# Notebook: nanobody mutants against elongation factor Ts

One glutamate, on a helix of the target, met more of the starting nanobody's side chains than any other residue. The target was elongation factor Ts from the Patescibacteria group, a protein that helps recycle elongation factor Tu during translation; the chain used may be only one of its domains. Every structure and outcome here was computed, not measured, and real binding may differ.

Target sequence: MEKALNQGVVESYIHSNRKVGVLLELRCETDFVARTDEFKTLAHELCLQVAALNPKKSELMGQPWIKDAAKTIKDLITEYAEKLGENIVVKRFIRYEL

Starting nanobody, the first incumbent: QVQLVESGGGVVQPGRSLRLSCAASGSISNILTMGWYRQAPGKQRELVASIRVRRNITNYADSVKGRFTISRDNSKNTMYLQMNSLKPEDTAVYYCYAKLLILFEWEPGKRYDYWGQGTQVTVSS

Predicted structure:
């Protein structure tokens, strides 16, 4: 029986101008990892990325990270997965803009 | 596909040592973690030791800390478990385990974990 990526968080971000909002579902394997500060930090960074650059779902993984353009979002997620020892996926997100 | 082959099991007296090996082959370029689990008759399979391959970070069950050491030989794609000061309660089938990194969008049902067939370790006088 394969263990699905059924744990994670829903993270939100409202930009300070209150005209951009993001909800993002980040998944991992165990509740233990989902509760770590590292996992929550990643979820927040991904929300910031989506808010800033408005990617389509298919575009997110290939975008340069807004805080260090030498890394793609794929690279960032990979670093966290290696550090935490679990696979991490972005399940879905939505961005609103006024 | 990943293939995992364990070796090094056997019968030993209490207090002795064994070294288990796990050779990995196939599509192994993106292994995230490897580890050892064990299962005694009538008990649930339990984690013994694991290693996060790229970070070289190890983790051990409390029952084996200080006695067992997990390591890897990067050049041979082989993981080892050095088991010192063996006790009768270490008697079990030991399984090699590997988990792959999911590099792209995950599909439900996609397999990312693999198990070896197991090797018997028996500690008795």
């Amino acid at each position: 029986m394969e263990k699905a990526l059924n744990q994670g968080v829903v993270e939100s971000y409202i930009h300070s101008n209150r005209k951009v909002g993001v909800l993002l579902e980040l998944r991992c394997e165990t509740d233990f990892v989902a509760r770590t500060d590292e996992f929550k930090t990643l979820a927040h960074e991904l929300c910031l990325q989506v808010a800033a650059l408005n990617p389509k779902k298919s575009e997110l993984m290939g975008q340069p990270w807004i805080k260090d353009a030498a890394k793609t979002i794929k690279d960032l997620i990979t670093e966290y997965a290696e550090k935490l020892g679990e696979n991490i996926v972005v399940k879905r997100f939505i961005r609103y803009e006024l | 596909q990943v293939q995992l082959v364990e070796s090094g099991g056997g019968v030993v007296q209490p207090g002795r040592s064994l070294r288990l090996s796990c050779a990995a082959s196939g599509s192994i370029s993106n292994i995230l973690t490897m580890g050892w689990y064990r299962q005694a008759p009538g008990k649930q399979r339990e984690l013994v030791a694991s290693i996060r391959v790229r970070r070289n970070i190890t983790n051990y069950a409390d029952s084996v800390k200080g006695r067992f050491t997990i390591s890897r030989d990067n050049s041979k794609n082989t993981m080892y478990l050095q088991m010192n000061s063996l006790k009768p309660e270490d008697t079990a089938v030991y399984y090699c385990y590997a988990k792959l990194l999911i590099l792209f969008e995950w599909e439900p049902g996609k397999r990312y974990d693999y198990w070896g067939q197991g090797t018997q370790v028996t500690v008795s006088s």

Both chains are numbered sequentially, so the nanobody numbers follow no antibody scheme. The glutamate was Glu82. Leu32 in the binder's CDR1 and Arg52, Arg54 and Arg55 in CDR2 lay around it and its neighbours Lys83, Gly85 and Glu86. The long CDR3 covered the rest: Lys99 paired with target Glu29, the backbones of Leu100 and Ile102 hydrogen-bonded to target Asn87, and Leu103, Trp106 and Tyr112 reached target Lys74, Leu5 and Lys3.

## 1. Arg54Ile

This mutant carried one mutation, Arg54Ile, in the binder's CDR2. It should bind the target about as well as the incumbent, by prediction, so the incumbent stayed. Arg54 had rested against target Glu82 and formed a salt bridge with it. Ile54 lost the charge pair but still lay against Glu82, now with a hydrogen bond from its own backbone. Arg52 and Arg55 also picked up hydrogen bonds to Glu82, which may have made up for the missing charge.

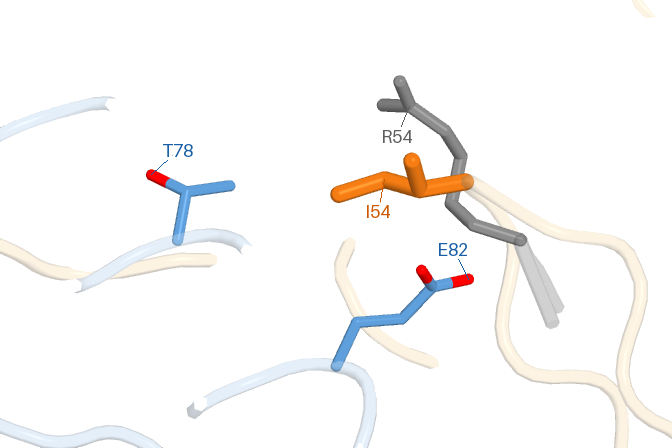
Arg54Ile beside target Thr78 and Glu82, with the old side chain in gray, the new one in orange and the target's residues in blue. In every panel, a dashed line is a polar contact in that particular model; the text counts only contacts that most of the models share.

## 2. Leu32Asp + Gly109Ser

This mutant joined Leu32Asp in CDR1 to Gly109Ser in CDR3. Its predicted binding trailed that of the incumbent by a wide margin, and neither mutation was kept. Leu32 had nestled against target Glu82, Gly85 and Glu86, while Gly109 only grazed target Glu2. The model could not place the mutant reliably, so its new contacts are unknown. A likely reason is that Asp32 gave up a greasy side chain for a negative one beside two glutamates, though the pair alone cannot prove which mutation did the harm.

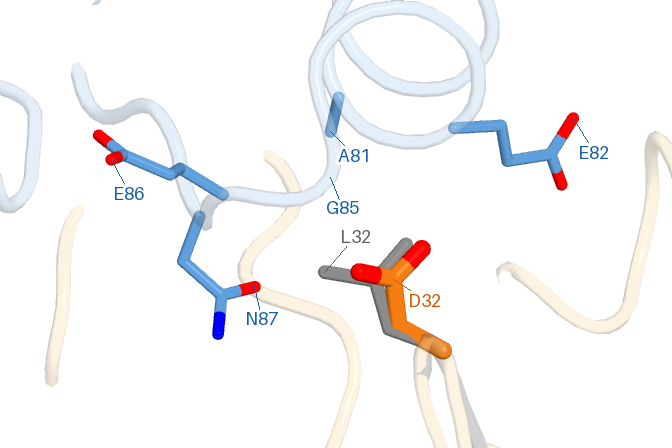
Leu32Asp, laid onto the earlier design's pose, near target Ala81, Glu82, Gly85, Glu86 and Asn87.

## 3. Glu105Pro + Arg111Gln

Both mutations, Glu105Pro and Arg111Gln, fell in CDR3. Here's my read on the pair: probably no real difference in predicted affinity, and the incumbent stood. Neither Glu105 nor Arg111 had held a steady contact with the target, and neither Pro105 nor Gln111 found one. With nothing lost or gained at the interface, a flat result is what one would expect.

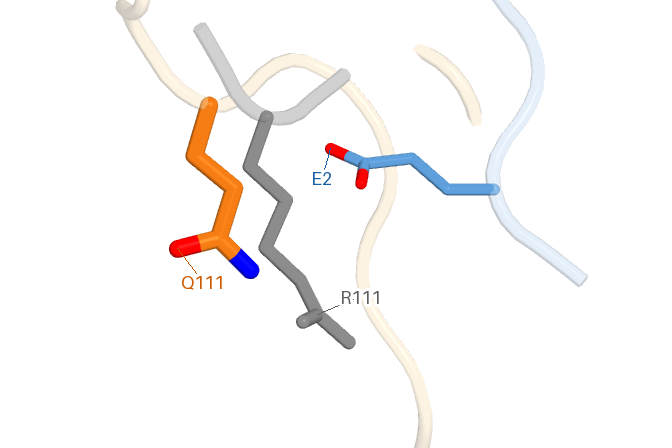
Arg111Gln, with target Glu2 drawn.

## 4. Arg52Asn + Leu103Ile

This mutant combined Arg52Asn in CDR2 with Leu103Ile in CDR3. The prediction was that the pair leaves the binder a weaker binder, so the incumbent was kept. Arg52 had used its side chain to hydrogen-bond to the backbone of target Lys83 and had also lain against Gly85; Leu103 had covered target Lys74. No trustworthy placement came back for either new residue. Asn52 is shorter and uncharged, while Ile103 is still greasy, but the contacts cannot divide the loss between them.

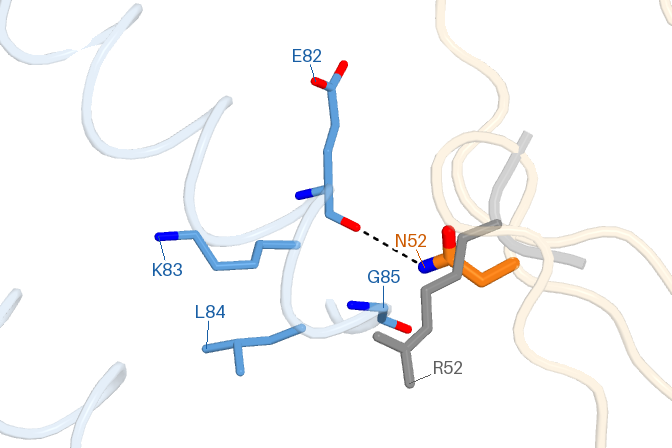
Arg52Asn near target Glu82, Lys83, Leu84 and Gly85.

## 5. Leu32Asn + Leu101His

Leu32Asn in CDR1 came together with Leu101His in CDR3. The mutant should bind the target far less tightly than the incumbent, according to the model, and was dropped. Leu32 had its contacts with target Glu82, Gly85 and Glu86, and Leu101 brushed target Thr78, Ala81 and Asn87. The mutant's pose was again too uncertain to read. Both mutations replaced a greasy side chain with a polar one, which probably suited these spots poorly, but the shares of blame stay open.

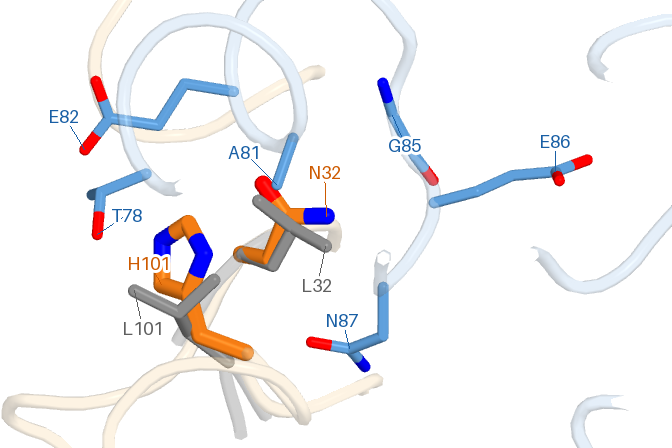
Leu32Asn and Leu101His, laid onto the earlier design's pose, near target Thr78, Ala81, Glu82, Gly85, Glu86 and Asn87.

## 6. Leu101Ile

Leu101Ile, in CDR3, was made alone. Predicted binding by this mutant trailed that of the incumbent, which stayed in place. Leu101 had made only light contact with target Thr78, Ala81 and Asn87, and Ile101 touched the same three residues just as lightly. The two side chains are equally greasy and equal in size, differing only in where they branch. The contacts do not explain the loss.

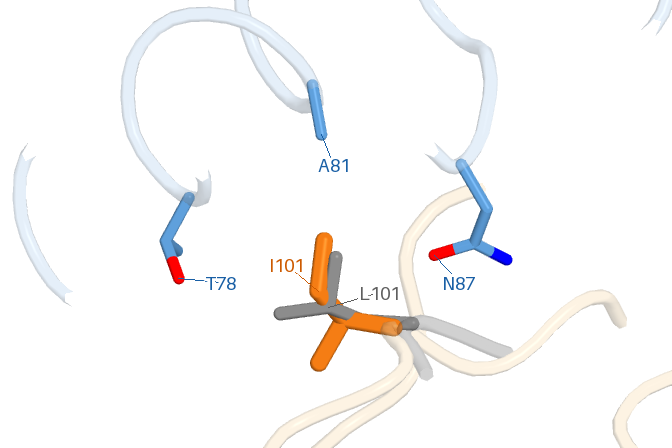
Leu101Ile near target Thr78, Ala81 and Asn87.

## 7. Leu32Arg + Arg55Pro

This mutant paired Leu32Arg in CDR1 with Arg55Pro in CDR2. Here's my read on it: probably a large loss in affinity, as modelled, and the incumbent remained. Leu32 had sat against target Glu82, Gly85 and Glu86; Arg55 had lain on Glu82 and Lys83. The new side chains could not be placed with confidence. Arg32 brought a positive charge to an acidic neighbourhood, yet the mutant still failed in prediction, which suggests that charge could not stand in for the greasy leucine. Arg55Pro may have contributed too.

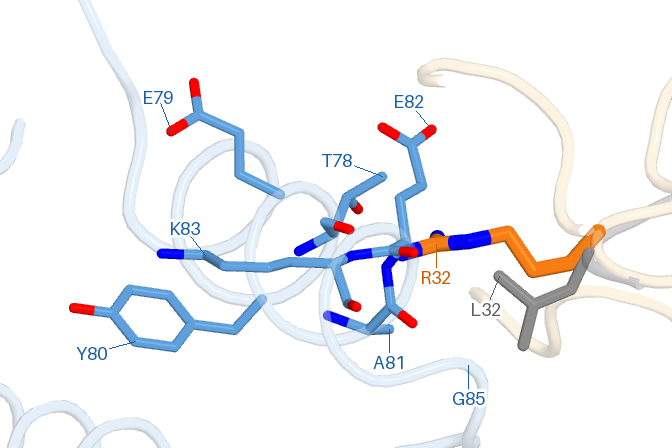
Leu32Arg, laid onto the earlier design's pose, near target Thr78, Glu79, Tyr80, Ala81, Glu82, Lys83 and Gly85.

## 8. Lys99Thr

Lys99Thr, at the start of CDR3, was the only mutation. It was predicted to leave the nanobody a much weaker binder, and the incumbent was retained. Lys99 had formed a salt bridge with target Glu29, lain against it, and hydrogen-bonded through its side chain to the backbone of target Gly85. Thr99 had no reliable pose. It is short and carries no charge, so it could not have kept the salt bridge, and that is the likeliest reason for the loss.

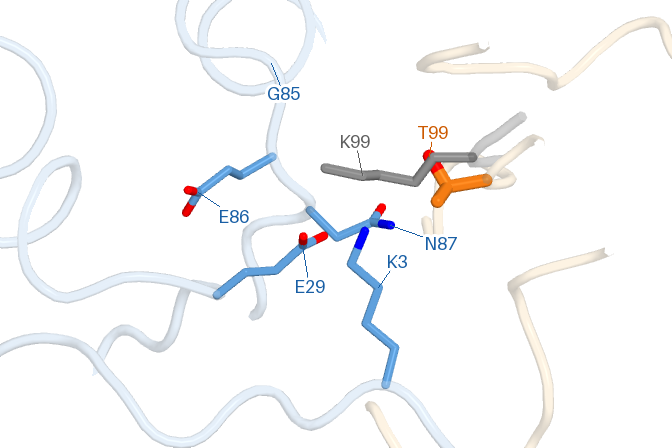
Lys99Thr near target Lys3, Glu29, Gly85, Glu86 and Asn87.

## 9. Phe104Tyr + Gly109Leu

Phe104Tyr and Gly109Leu both lay in CDR3. Together they should bind the target about as well as the incumbent, by prediction, and were not carried forward. Phe104 had lightly touched target Lys74; Tyr104 lightly touched Val89 instead. Gly109 had grazed target Glu2, and Leu109 met nothing steadily. Elsewhere, binder Leu32 came to rest on target Ala81. These were small shifts at the edge of the interface, in keeping with a flat outcome.

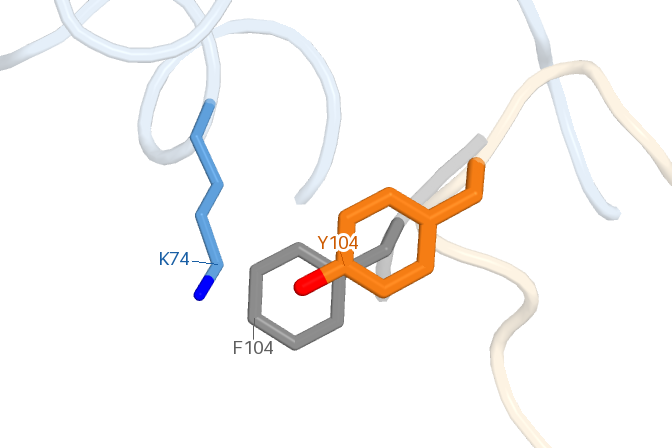
Phe104Tyr near target Lys74.

## 10. Arg52Thr + Tyr112Gln

This mutant joined Arg52Thr in CDR2 to Tyr112Gln in CDR3. Its predicted binding resembled that of the incumbent, which was kept. Arg52 lost its hydrogen bond to the backbone of target Lys83 and its contact with Gly85, and Thr52 lay against Glu82 instead. Tyr112 had hydrogen-bonded to the backbone of target Lys3 and touched Glu29; Gln112 kept the first and added a hydrogen bond to Asn87. Farther off, Arg54 lost its salt bridge with Glu82 while binder Glu105 gained one with target Lys91. Such losses and gains may have balanced out.

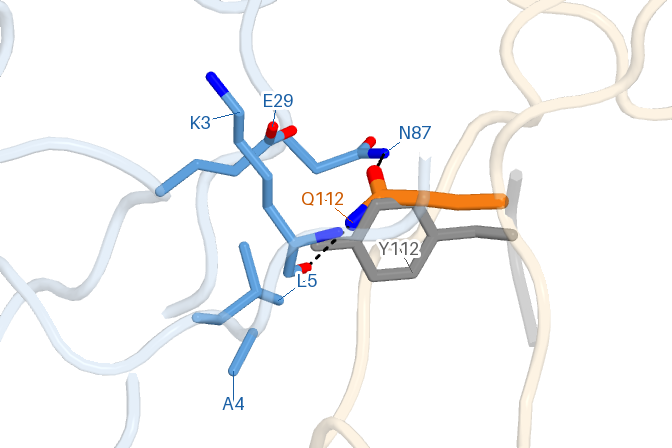
Tyr112Gln near target Lys3, Ala4, Leu5, Glu29 and Asn87.

## 11. Gly109Ser

Gly109Ser, in CDR3, was tested alone this time. Here's my read on it: probably no real difference in predicted affinity, so the incumbent held. Gly109 had barely met target Glu2, and Ser109 made no steady contact, so little was at stake. This result also points back to mutant 2, where the same mutation sat beside Leu32Asp: most of that large loss probably came from position 32.

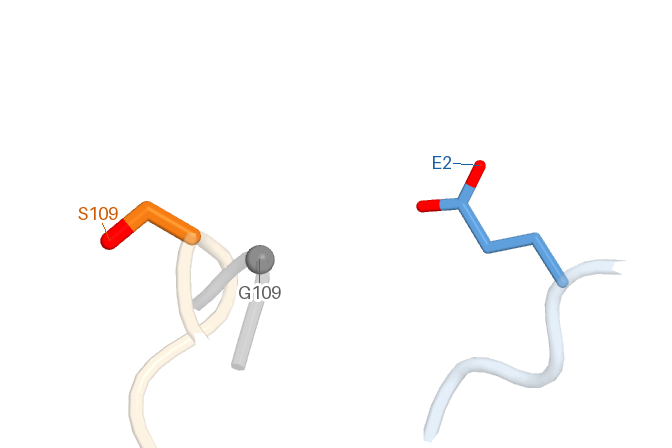
Gly109Ser near target Glu2.

## 12. Pro108Ile

Pro108Ile, in CDR3, was a single mutation. It was predicted to leave the nanobody a much stronger binder, and the mutant became the new incumbent, carrying Ile108 forward. Pro108 had touched nothing steadily. Ile108 settled against target Leu5, Val89 and Lys91, and its greasy side chain probably suited Leu5 and Val89 in particular. In CDR2, Arg54 traded its salt bridge with Glu82 for a backbone hydrogen bond to the same residue and a contact with Thr78, while Arg52 now lay against Glu82.

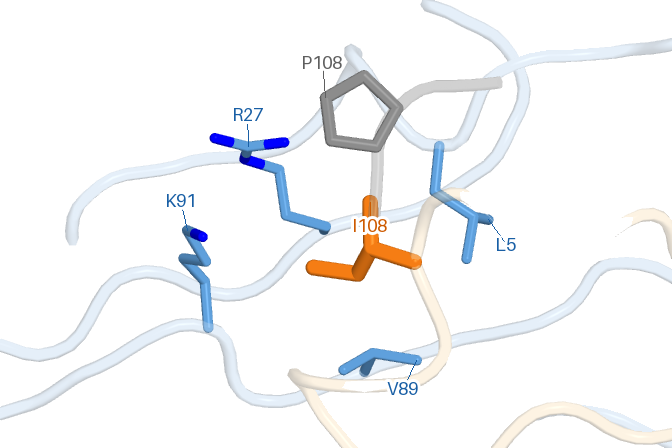
Pro108Ile near target Leu5, Arg27, Val89 and Lys91, with the old binder laid onto the new pose.

## 13. Leu103Val + Asp113Gly

On the Ile108 background, this mutant combined Leu103Val and Asp113Gly, both in CDR3. It should bind the target as well as the incumbent, in the model's view, and was not adopted. Val103 kept the contacts Leu103 had made with target Met61 and Lys74, as a smaller but still greasy side chain might. Asp113 had only skimmed target Met1, Glu2 and Lys3; Gly113 gained a backbone hydrogen bond to Glu2. Arg54 recovered its salt bridge with Glu82 but lost its contact with Thr78.

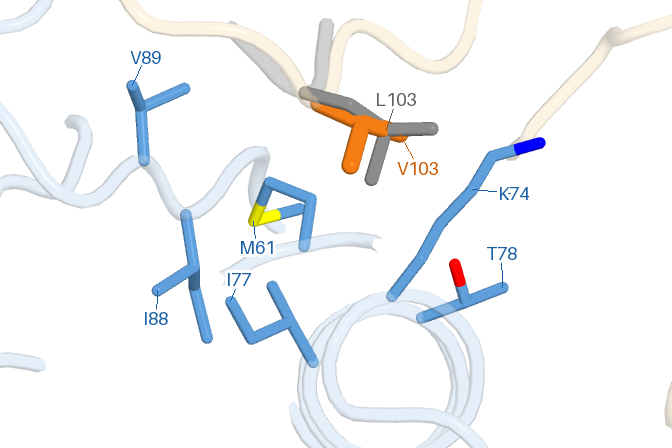
Leu103Val near target Met61, Lys74, Ile77, Thr78, Ile88 and Val89.

## 14. Glu105Pro

Glu105Pro, in CDR3, returned without a partner. Predicted binding by the mutant resembled that of the incumbent, which stayed. In this incumbent Glu105 lay against target Lys91. Pro105 kept that contact and added Val89, so the loss of a negative charge near the lysine may have been offset by greasy contact.

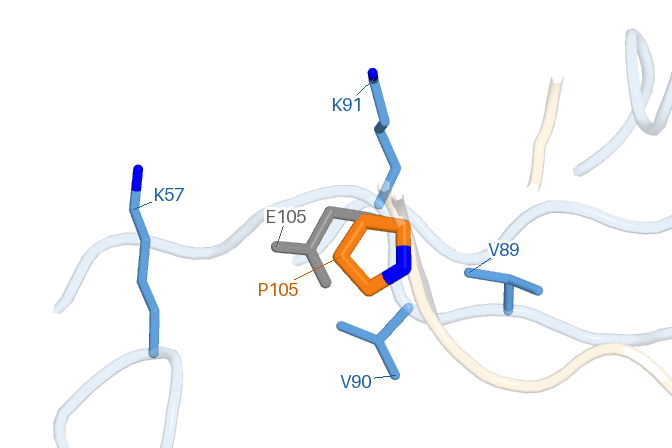
Glu105Pro near target Lys57, Val89, Val90 and Lys91.

## 15. Val53Gly + Phe104Tyr

This mutant set Val53Gly in CDR2 beside Phe104Tyr in CDR3. Here's my read on the pair: probably a gain in affinity, as predicted, and both mutations joined Ile108 in the new incumbent. Val53 and Gly53 each only skimmed target Glu82, and Phe104 and Tyr104 both lay on Met61. Arg54 regained its salt bridge with Glu82, but Arg52, Arg54 and Arg55 each gave up another contact nearby. The contacts do not clearly explain the gain, nor show which mutation supplied it.

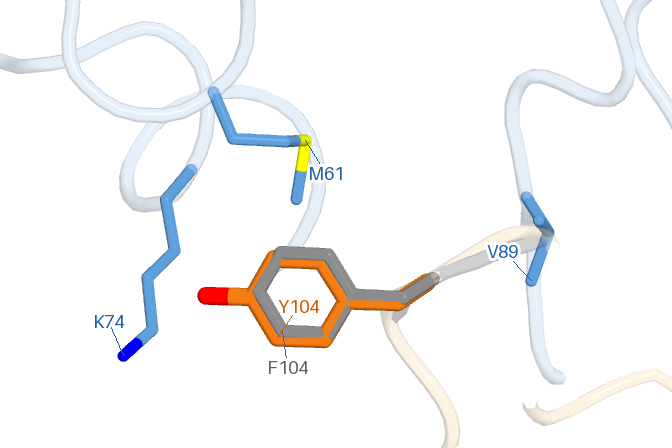
Phe104Tyr near target Met61, Lys74 and Val89.

## 16. Arg52Lys + Tyr104His

Arg52Lys in CDR2 was combined with Tyr104His in CDR3. By prediction, the pair leaves the nanobody a weaker binder, and the incumbent stood. Arg52 had hydrogen-bonded through its side chain to the backbones of target Glu82 and Lys83 and lain on Gly85; Lys52 merely skimmed Glu82. Tyr104 had rested on Met61, which His104 met only lightly, along with Val89. Arg54 also lost its contact with Glu82, though not its salt bridge. Weaker contact at both mutated positions probably contributed.

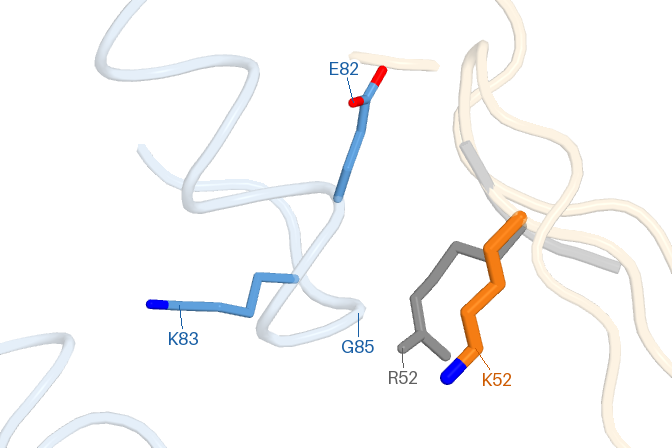
Arg52Lys near target Glu82, Lys83 and Gly85.

## The final design

The best design was mutant 15, which carried Val53Gly, Phe104Tyr and Pro108Ile and was predicted to bind far better than the start.

Final sequence: QVQLVESGGGVVQPGRSLRLSCAASGSISNILTMGWYRQAPGKQRELVASIRGRRNITNYADSVKGRFTISRDNSKNTMYLQMNSLKPEDTAVYYCYAKLLILYEWEIGKRYDYWGQGTQVTVSS

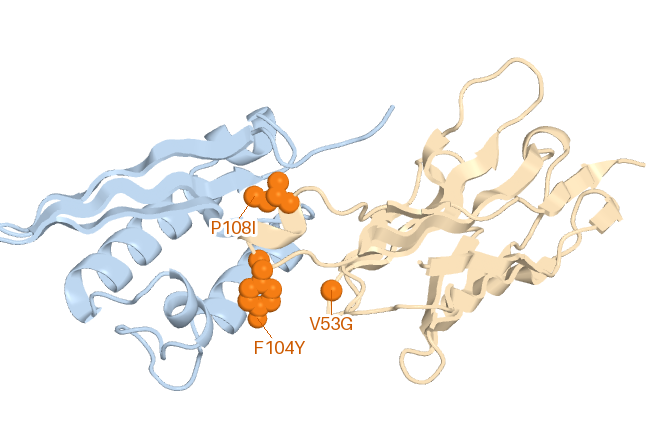
The whole final complex, with the target in pale blue, the binder in pale orange and the side chains that differ from the start as orange spheres.

## What this target wants from a binder

The predictions favor a greasy side chain at binder position 108, where isoleucine covered target Leu5, Val89 and Lys91. They favor keeping lysine at 99 to pair with target Glu29; threonine there was costly on its own. They favor leucine at 32, by Ala81, Glu82 and Glu86: aspartate, asparagine and arginine all went with large losses, though always alongside a second mutation. Leucine at 101 is also best left alone, since even isoleucine cost some predicted binding.

Other positions looked more forgiving. Isoleucine at 54 was tolerated, so the salt bridge to Glu82 did not seem essential. Position 103 accepted valine in one pair, though isoleucine appeared in a losing one. At 104, tyrosine on Met61 belonged to the winning pair and histidine to a losing one. Arginine at 52 remains uncertain: asparagine and lysine came with losses, threonine did not, and all were paired. Positions 105 and 109 mattered little to the predictions. The main things to avoid are polar or charged side chains at 32 and the loss of the positive charge at 99.